Engineer: The target is a diguanylate cyclase from Oscillatoriales.

Target sequence: MDDLTQLANRRKFYLYMEHTLPSQKGQPISLILLDIDFFKPYNDNYGHLAGDLCLPRIAKAIQEAITASHKQKPYLAARYGGEEFAIILPGLKLKEALNVANQIRLKVLAKNIPHCGSEIGSCITLSAGVASQIIGDDLSPEDLILSADRGLDQAKNSGRNRVLSES

Starting minibinder: NSGYLIEESAKAFNELLARAQASFAELAGKALEDSSYQDTSNEANDLFAQIFAVRNEAKRKGEPIDIDRVRSLTEQIEELLRQL

Predicted structure:
Amino acid sequence: MDDLTQLANRRKFYLYMEHTLPSQKGQPISLILLDIDFFKPYNDNYGHLAGDLCLPRIAKAIQEAITASHKQKPYLAARYGGEEFAIILPGLKLKEALNVANQIRLKVLAKNIPHCGSEIGSCITLSAGVASQIIGDDLSPEDLILSADRGLDQAKNSGRNRVLSES
Amino acid sequence: NSGYLIEESAKAFNELLARAQASFAELAGKALEDSSYQDTSNEANDLFAQIFAVRNEAKRKGEPIDIDRVRSLTEQIEELLRQL
Repeated sequence: MDDLTQLANRRKFYLYMEHTLPSQKGQPISLILLDIDFFKPYNDNYGHLAGDLCLPRIAKAIQEAITASHKQKPYLAARYGGEEFAIILPGLKLKEALNVANQIRLKVLAKNIPHCGSEIGSCITLSAGVASQIIGDDLSPEDLILSADRGLDQAKNSGRNRVLSES
Repeated sequence: NSGYLIEESAKAFNELLARAQASFAELAGKALEDSSYQDTSNEANDLFAQIFAVRNEAKRKGEPIDIDRVRSLTEQIEELLRQL
């Protein structure tokens, strides 16, 4: 577990993928990767304590959005890196996962957390990449992660504060 | 006096930003409650980011902010809200 956010850590993220894939063959699975826009400038301007206090707020917005849109279906939310989050959504196709990611983005935006170091706004925003595949014998967790990461890079490169899947 | 013009444009920017932010936030809130507004909210997001791009360019060049451009962007965001 991650001490700041009470989400899963990166190790638990990979274990959940390894456990889930064999048991749900034939079902869709989606992955959302989230990144906090301009988080290093945020810490530089407000101090690392402010950054640490920001992370639990984002984690809560993630959980609220999933509860509202994914109901009681299984999922895993993890702090994947210092400012990155990952959400595994078994049973969800791409369109549904894009909507979940966008709801997370909008919930964080609605918190109006001031960010004087942002180049695109006055508040903290998220960028997200989403990938979806059908679970089969040849599904690689790494391929799903790379696809979501490419969507995330595209979201950042096209202006941030948006959700994209690999085109 | 370039210092006066820079300071004056910063005040005008803050006034326009407050208007743009109010409409942008309302559109984002609507999209949060009803996904049919997501395309409109995303369009407002792009316009809002352009407001900061205008300010950032002026800051990089040490010039007054292009207030006419910021006003145009602000009015476009406000128009998106009026269309609802």

Analyst: All the structures and binding effects discussed here are computed predictions, not measurements.

Engineer: Is Ala25 to Val, in the binder's first helix, favourable for binding?

Analyst: It is predicted to be unfavourable. Neither the start nor this variant has a reliable placement on the target, so contacts cannot explain why. The start remains the working design.

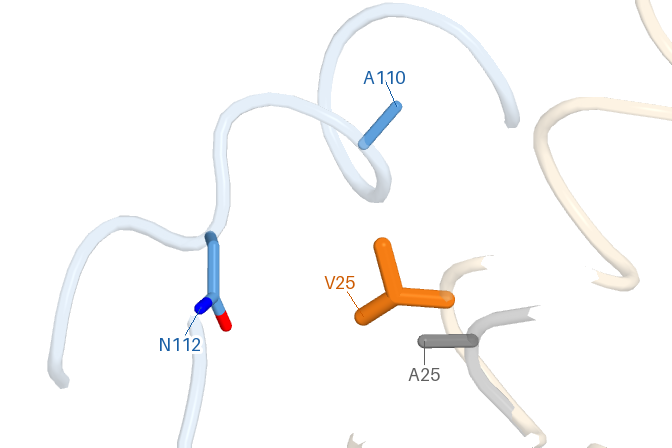
Ala25 to Val, with the old side chain gray, the new one orange, and target Ala110 and Asn112 blue. Each close-up shows one of several predicted models, with close polar atoms joined by dashes; a bond that most other predictions lack is treated as absent in the text.

Engineer: What is the effect of Phe24 to Ile and Gly29 to Arg in the first helix, with Phe52 to Val in the second?

Analyst: Predicted binding suffers. Two aromatic rings give way to smaller branched side chains and a positive charge is added, but the binding geometry stays uncertain, and no one swap can be blamed.

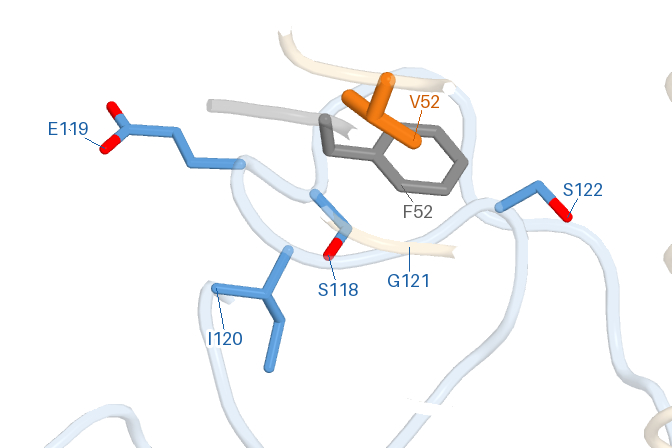
Phe52 to Val, with target Ser118 through Ser122.

Engineer: Is complex formation favoured by Ala28 to Thr in the first helix, plus Phe52 to Asn and Arg55 to Pro in the second?

Analyst: Disfavoured, in the model. Proline lacks the backbone hydrogen that helices use for bonding, so it may disturb the second helix, though there are no dependable contacts to consult.

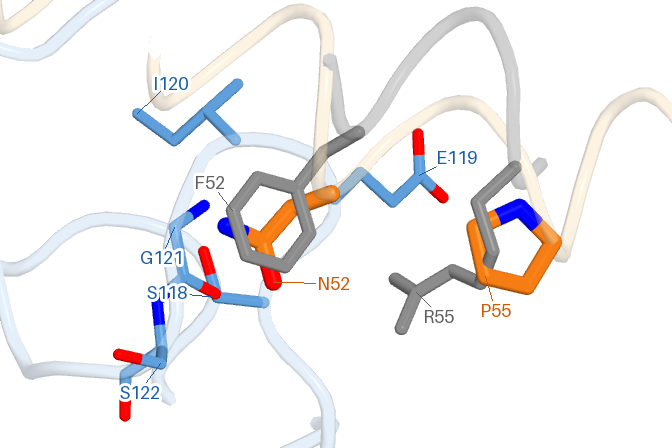
Phe52 to Asn and Arg55 to Pro, with target Ser118 through Ser122.

Engineer: Do Gln21 to His and Phe24 to Gly in the first helix, with Asn56 to Ser in the second, improve or worsen binding?

Analyst: They are expected to worsen it. Glycine's flexibility could loosen the first helix, but that is an inference from chemistry, since the interface is unresolved.

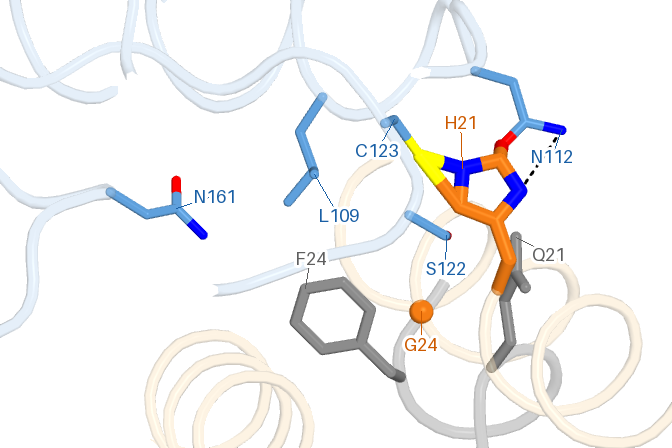
Gln21 to His and Phe24 to Gly, with target Leu109, Asn112 and Ser122.

Engineer: Do Phe48 to Met and Phe52 to Val reduce affinity?

Analyst: Yes, predicted affinity falls. Both take aromatic rings off the second helix, but without a trustworthy pose I cannot say what those rings touch.

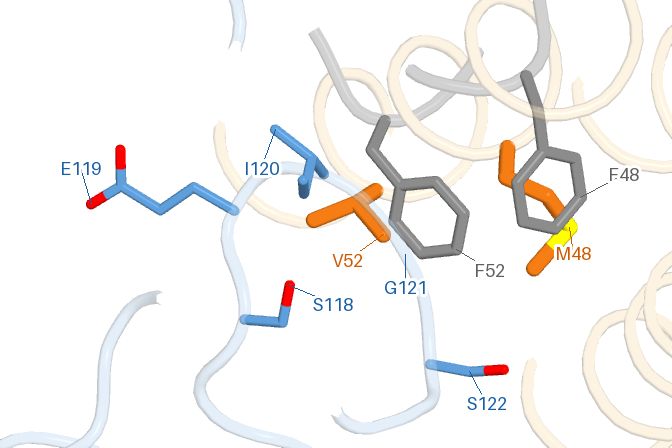
Phe48 to Met and Phe52 to Val, with target Ser118 through Ser122.

Engineer: Is Leu32 to Ser in the first helix favourable alongside Asn42 to Tyr and Asn45 to Ala in the second?

Analyst: The prediction is unfavourable. One helix loses a hydrophobic side chain and the other loses two polar amides. Where the binder sits is still unclear, as is the cause.

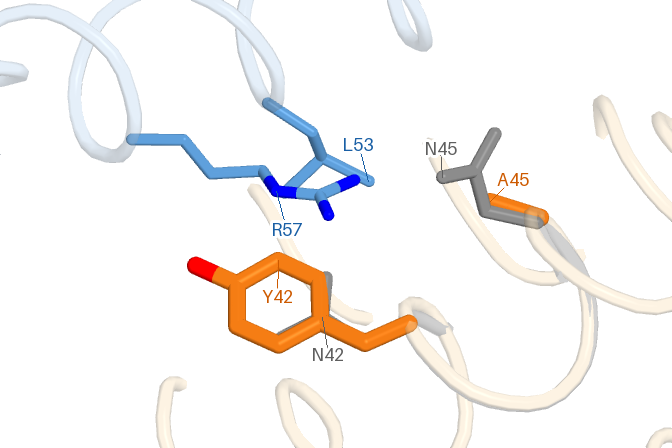
Asn42 to Tyr and Asn45 to Ala, with the old binder laid onto the new pose and target Leu53 and Arg57 drawn.

Engineer: How would you characterise Phe24 to Leu in the first helix with Gln38 to Asn in the second?

Analyst: Unfavourable: computed binding suffers. Both side chains shrink while keeping their general character, and no settled interface explains the drop. None of the swaps so far is kept.

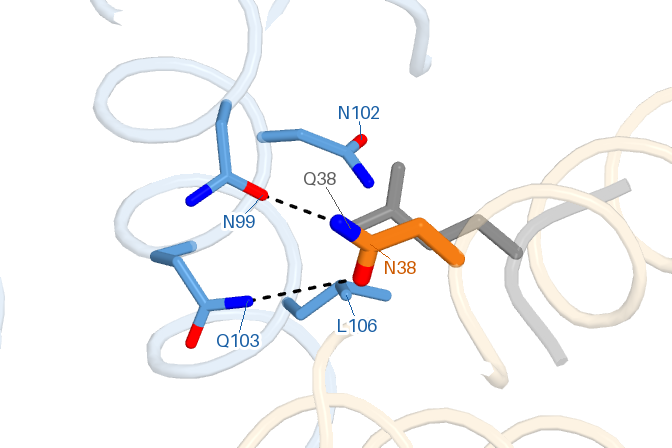
Gln38 to Asn, with target Asn99, Asn102, Gln103 and Leu106.

Engineer: Do Gln38 to Ile and Phe52 to Tyr, both in the second helix, favour or disfavour the complex?

Analyst: They are predicted to favour it, and the binder now takes a well-defined position. Its Ile38 rests against target Asn102, while Tyr52 lies along the target loop at Glu119, Ile120 and Gly121. Isoleucine adds nonpolar surface, and tyrosine's hydroxyl may suit an exposed loop, but their contributions cannot be separated. This becomes the working design.

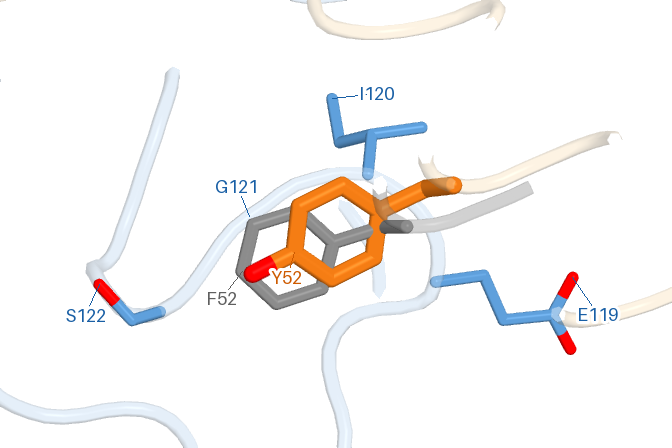
Phe52 to Tyr, with target Glu119 through Ser122.

Engineer: Do Ala25 to Val and Gly29 to Arg in the first helix, with Phe48 to Met in the second, improve or worsen binding?

Analyst: They greatly improve predicted binding, and all three are kept. Binder Ala25 and Gly29 make no consistent contact, whereas Val25 packs against target Ala110 and Asn112, and Arg29 hydrogen-bonds to the Ala110 backbone. Met48, like the phenylalanine, only grazes target Ile120 and Gly121.

Elsewhere, binder Gln21 gains a hydrogen bond to target Asn112, Ala28 meets target Leu109, and Ala31 meets target Leu106, while Asn56 loses its bond to the target's Glu119 backbone. The first helix seems to settle onto the target helix. Each swap also appears in an earlier, poorer variant, Val25 on its own, so their value probably depends on the surrounding sequence.

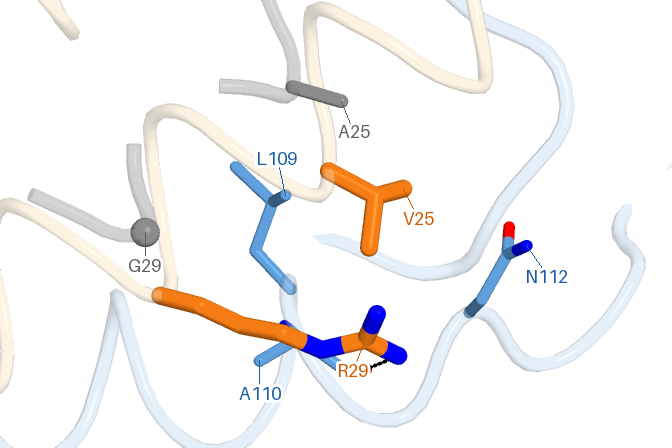
Ala25 to Val and Gly29 to Arg, with target Leu109, Ala110 and Asn112.

Engineer: Does Leu32 to Gln, in the first helix, reduce affinity?

Analyst: Yes, modelled affinity drops sharply. Binder Leu32 nestles against Gln103, Leu106 and Lys107 on the target helix. Glutamine still reaches Leu106 and Lys107 but loses Gln103. A polar amide is probably a poor match for the target's leucine and the hydrocarbon stems of its neighbours. Leu32 stays.

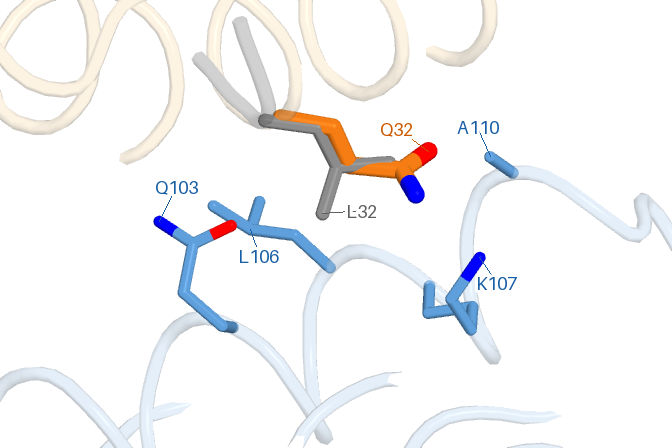
Leu32 to Gln, with target Gln103, Leu106, Lys107 and Ala110.

Engineer: Are Ser41 to Val and Asn45 to Tyr, in the second helix, favourable?

Analyst: They are predicted to be strongly unfavourable. Val41 packs against target Leu106, which serine only brushes. However, binder Asn45 hydrogen-bonds to target Asn161 and the backbone of Arg160 and Asn161, while tyrosine keeps only the packing against Asn161. Binder Tyr52 also loses its bond to the target's Gly121 backbone. Added bulk at either position may displace the helix, and both swaps are dropped.

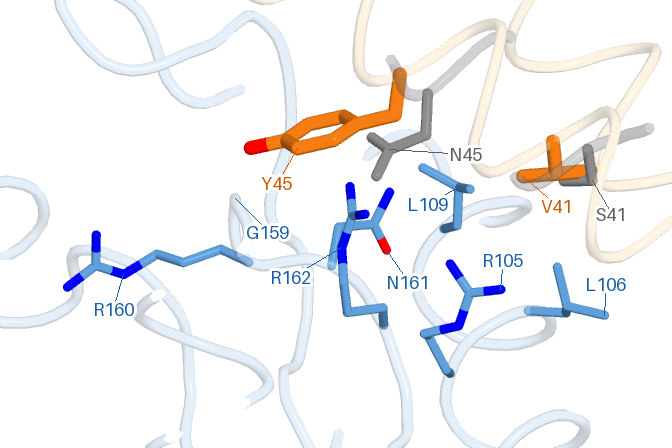
Ser41 to Val and Asn45 to Tyr, with target Leu106, Arg160 and Asn161.

Engineer: What is the effect of Val25 to Phe in the first helix with Tyr52 to Ile in the second?

Analyst: Predicted binding suffers, so neither is kept. Phe25 retains target Asn112 but trades Ala110 for Leu109 and Cys123, and binder Gln21 and Arg29 lose their hydrogen bonds to Asn112 and Ala110. Ile52 still covers target Glu119 through Gly121, without tyrosine's bonds to the Gly121 and Ser122 backbone. The new ring may shift the first helix, or branched isoleucine may fit the loop less well.

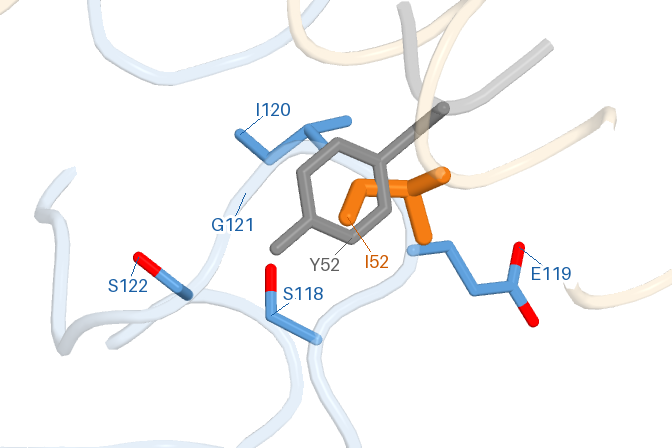
Tyr52 to Ile, with target Ser118 through Ser122.

Engineer: Is the complex favoured by Leu32 to Arg in the first helix and Asn42 to Asp in the second?

Analyst: It is heavily disfavoured in the prediction. In the working design, Leu32 sits on the target patch around Leu106, and Asn42 hydrogen-bonds to target Arg105. The variant has no reliable placement and is set aside. Arginine beside target Lys107 could be repelled, though the aspartate may contribute too.

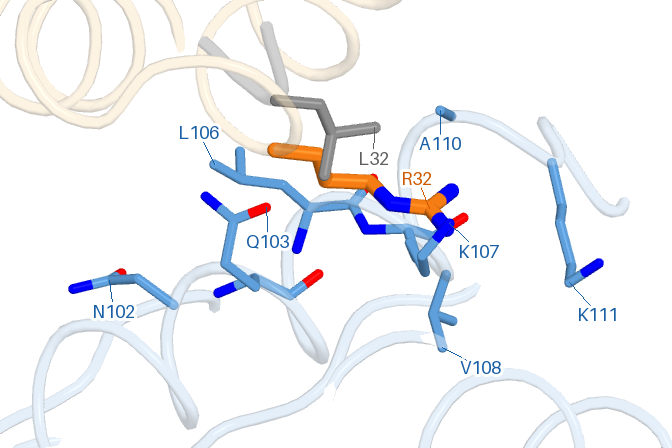
Leu32 to Arg, laid onto the earlier design's pose, with target Gln103, Leu106 and Lys107.

Engineer: Do Gln21 to Leu and Leu32 to Thr in the first helix, with Tyr52 to Gln in the second, improve or worsen binding?

Analyst: They make computed binding much worse, and the pose becomes uncertain. Leucine cannot reproduce Gln21's hydrogen bonds to target Asn112 and Ser122, threonine offers less nonpolar surface to target Leu106, and glutamine puts an amide where a ring covers target Ile120. Any of these could matter. The working design stands.

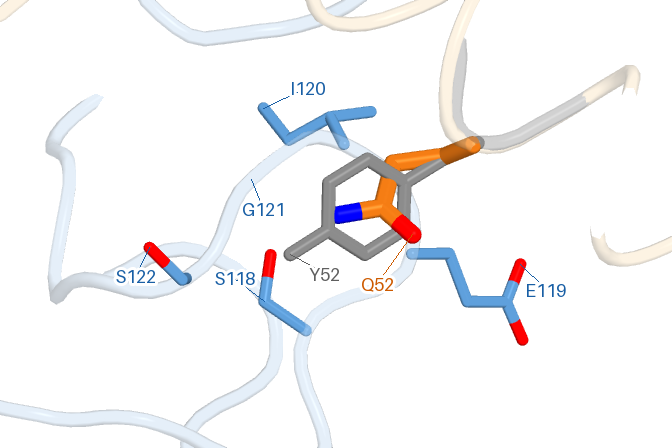
Tyr52 to Gln, laid onto the earlier design's pose, with target Ser118 through Ser122.

Engineer: Does Phe24 to Ile alone, in the first helix, reduce affinity?

Analyst: No, it raises predicted affinity substantially and is carried forward. Both side chains lean on target Leu109, but with isoleucine, binder Ala28 also reaches target Ala110. The smaller residue may let the helices fit more closely. The gain comes although binder Arg29 loses its hydrogen bond to the Ala110 backbone, and Asn45 its bonds to target Asn161 and the Arg160 backbone. Fit seems to matter more here than those bonds.

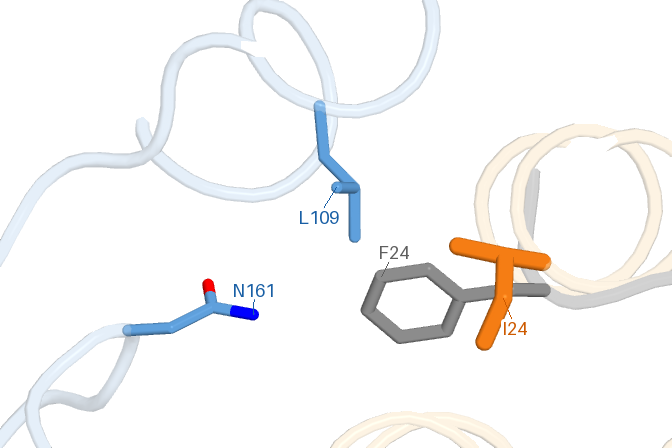
Phe24 to Ile, with target Leu109 and Asn161.

Engineer: Are Leu17 to Thr and Ala28 to Glu in the first helix, with Asn45 to Tyr in the second, favourable?

Analyst: They are predicted to be very unfavourable, leaving no dependable pose, and are discarded. Beforehand, binder Leu17 touches target Ser122, Ala28 fits against target Leu109 and Ala110, and Asn45 only skims target Arg105, Leu109 and Asn161. Glutamate may force charge into a tight nonpolar contact, and tyrosine may again be too bulky, but no swap is isolated.

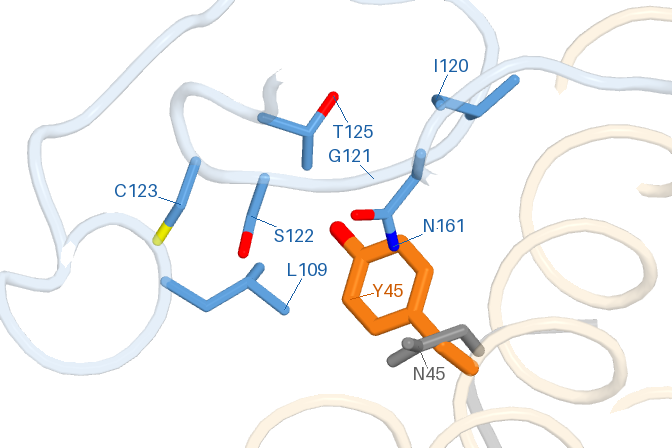
Asn45 to Tyr, with target Leu109, Ile120 and Asn161.

Engineer: How do Ala31 to Thr in the first helix and Tyr52 to Met in the second affect binding?

Analyst: Favourably: predicted binding improves, and both are kept. Thr31 contacts target Leu106, as alanine does. Met52 still lies along target Glu119 through Gly121, giving up tyrosine's packing against Ser122 and its backbone hydrogen bonds, which therefore appear dispensable. Binder Gln21 now touches target Cys123, Met48 settles against target Gly121, and Arg29 regains its bond to the target's Ala110 backbone, while Ile38 loses contact with target Leu106. Flexible methionine may let the interface adjust, though the threonine could share the credit.

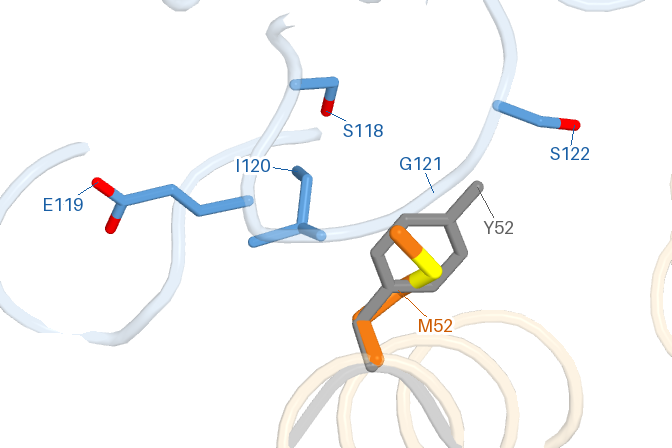
Tyr52 to Met, with target Ser118 through Ser122.

Engineer: Which design is best overall?

Analyst: That last variant, which has a confidently modelled interface and is predicted to bind far better than the start. It carries Phe24 to Ile, Ala25 to Val, Gly29 to Arg, Ala31 to Thr, Gln38 to Ile, Phe48 to Met and Phe52 to Met.

Final sequence: NSGYLIEESAKAFNELLARAQASIVELARKTLEDSSYIDTSNEANDLMAQIMAVRNEAKRKGEPIDIDRVRSLTEQIEELLRQL

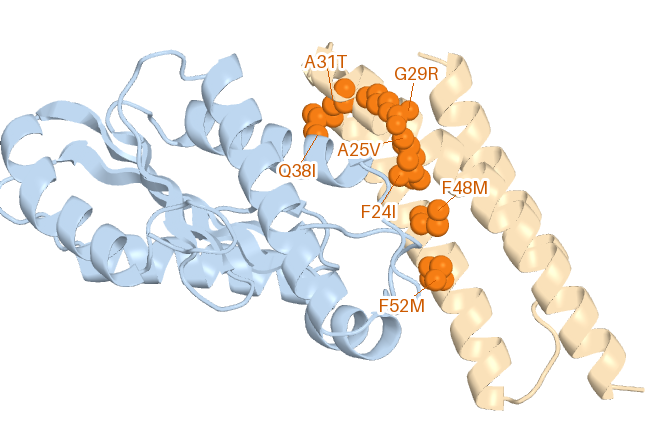
The final complex, with the target pale blue, the binder pale orange, and side chains that differ from the start as orange spheres.

Engineer: What does this target want from a binder?

Analyst: The predictions favour compact, mostly nonpolar side chains against the target helix at Leu106, Leu109 and Ala110. Single swaps give the clearest evidence: leucine over glutamine at binder position 32, and isoleucine over phenylalanine at 24. Binder Val25, Ala28 and Thr31 complete that face. Along the target loop from Glu119 to Ser122, the favoured design supplies hydrophobic cover through Leu17, Met48, Ala49 and Met52.

Polar contacts surround this packing. Binder Gln21 hydrogen-bonds to target Asn112 and Ser122, Arg29 to the target's Ala110 backbone, and Asn42 to target Arg105, while Asp46 forms a salt bridge with target Arg162.

The predictions argue against polar or charged residues at binder position 32. More tentatively, since these come in combination, they disfavour large rings at 25 and 45, charge at 28, and introducing proline or glycine into the helices. They can also favour a closer fit at the cost of some hydrogen bonds.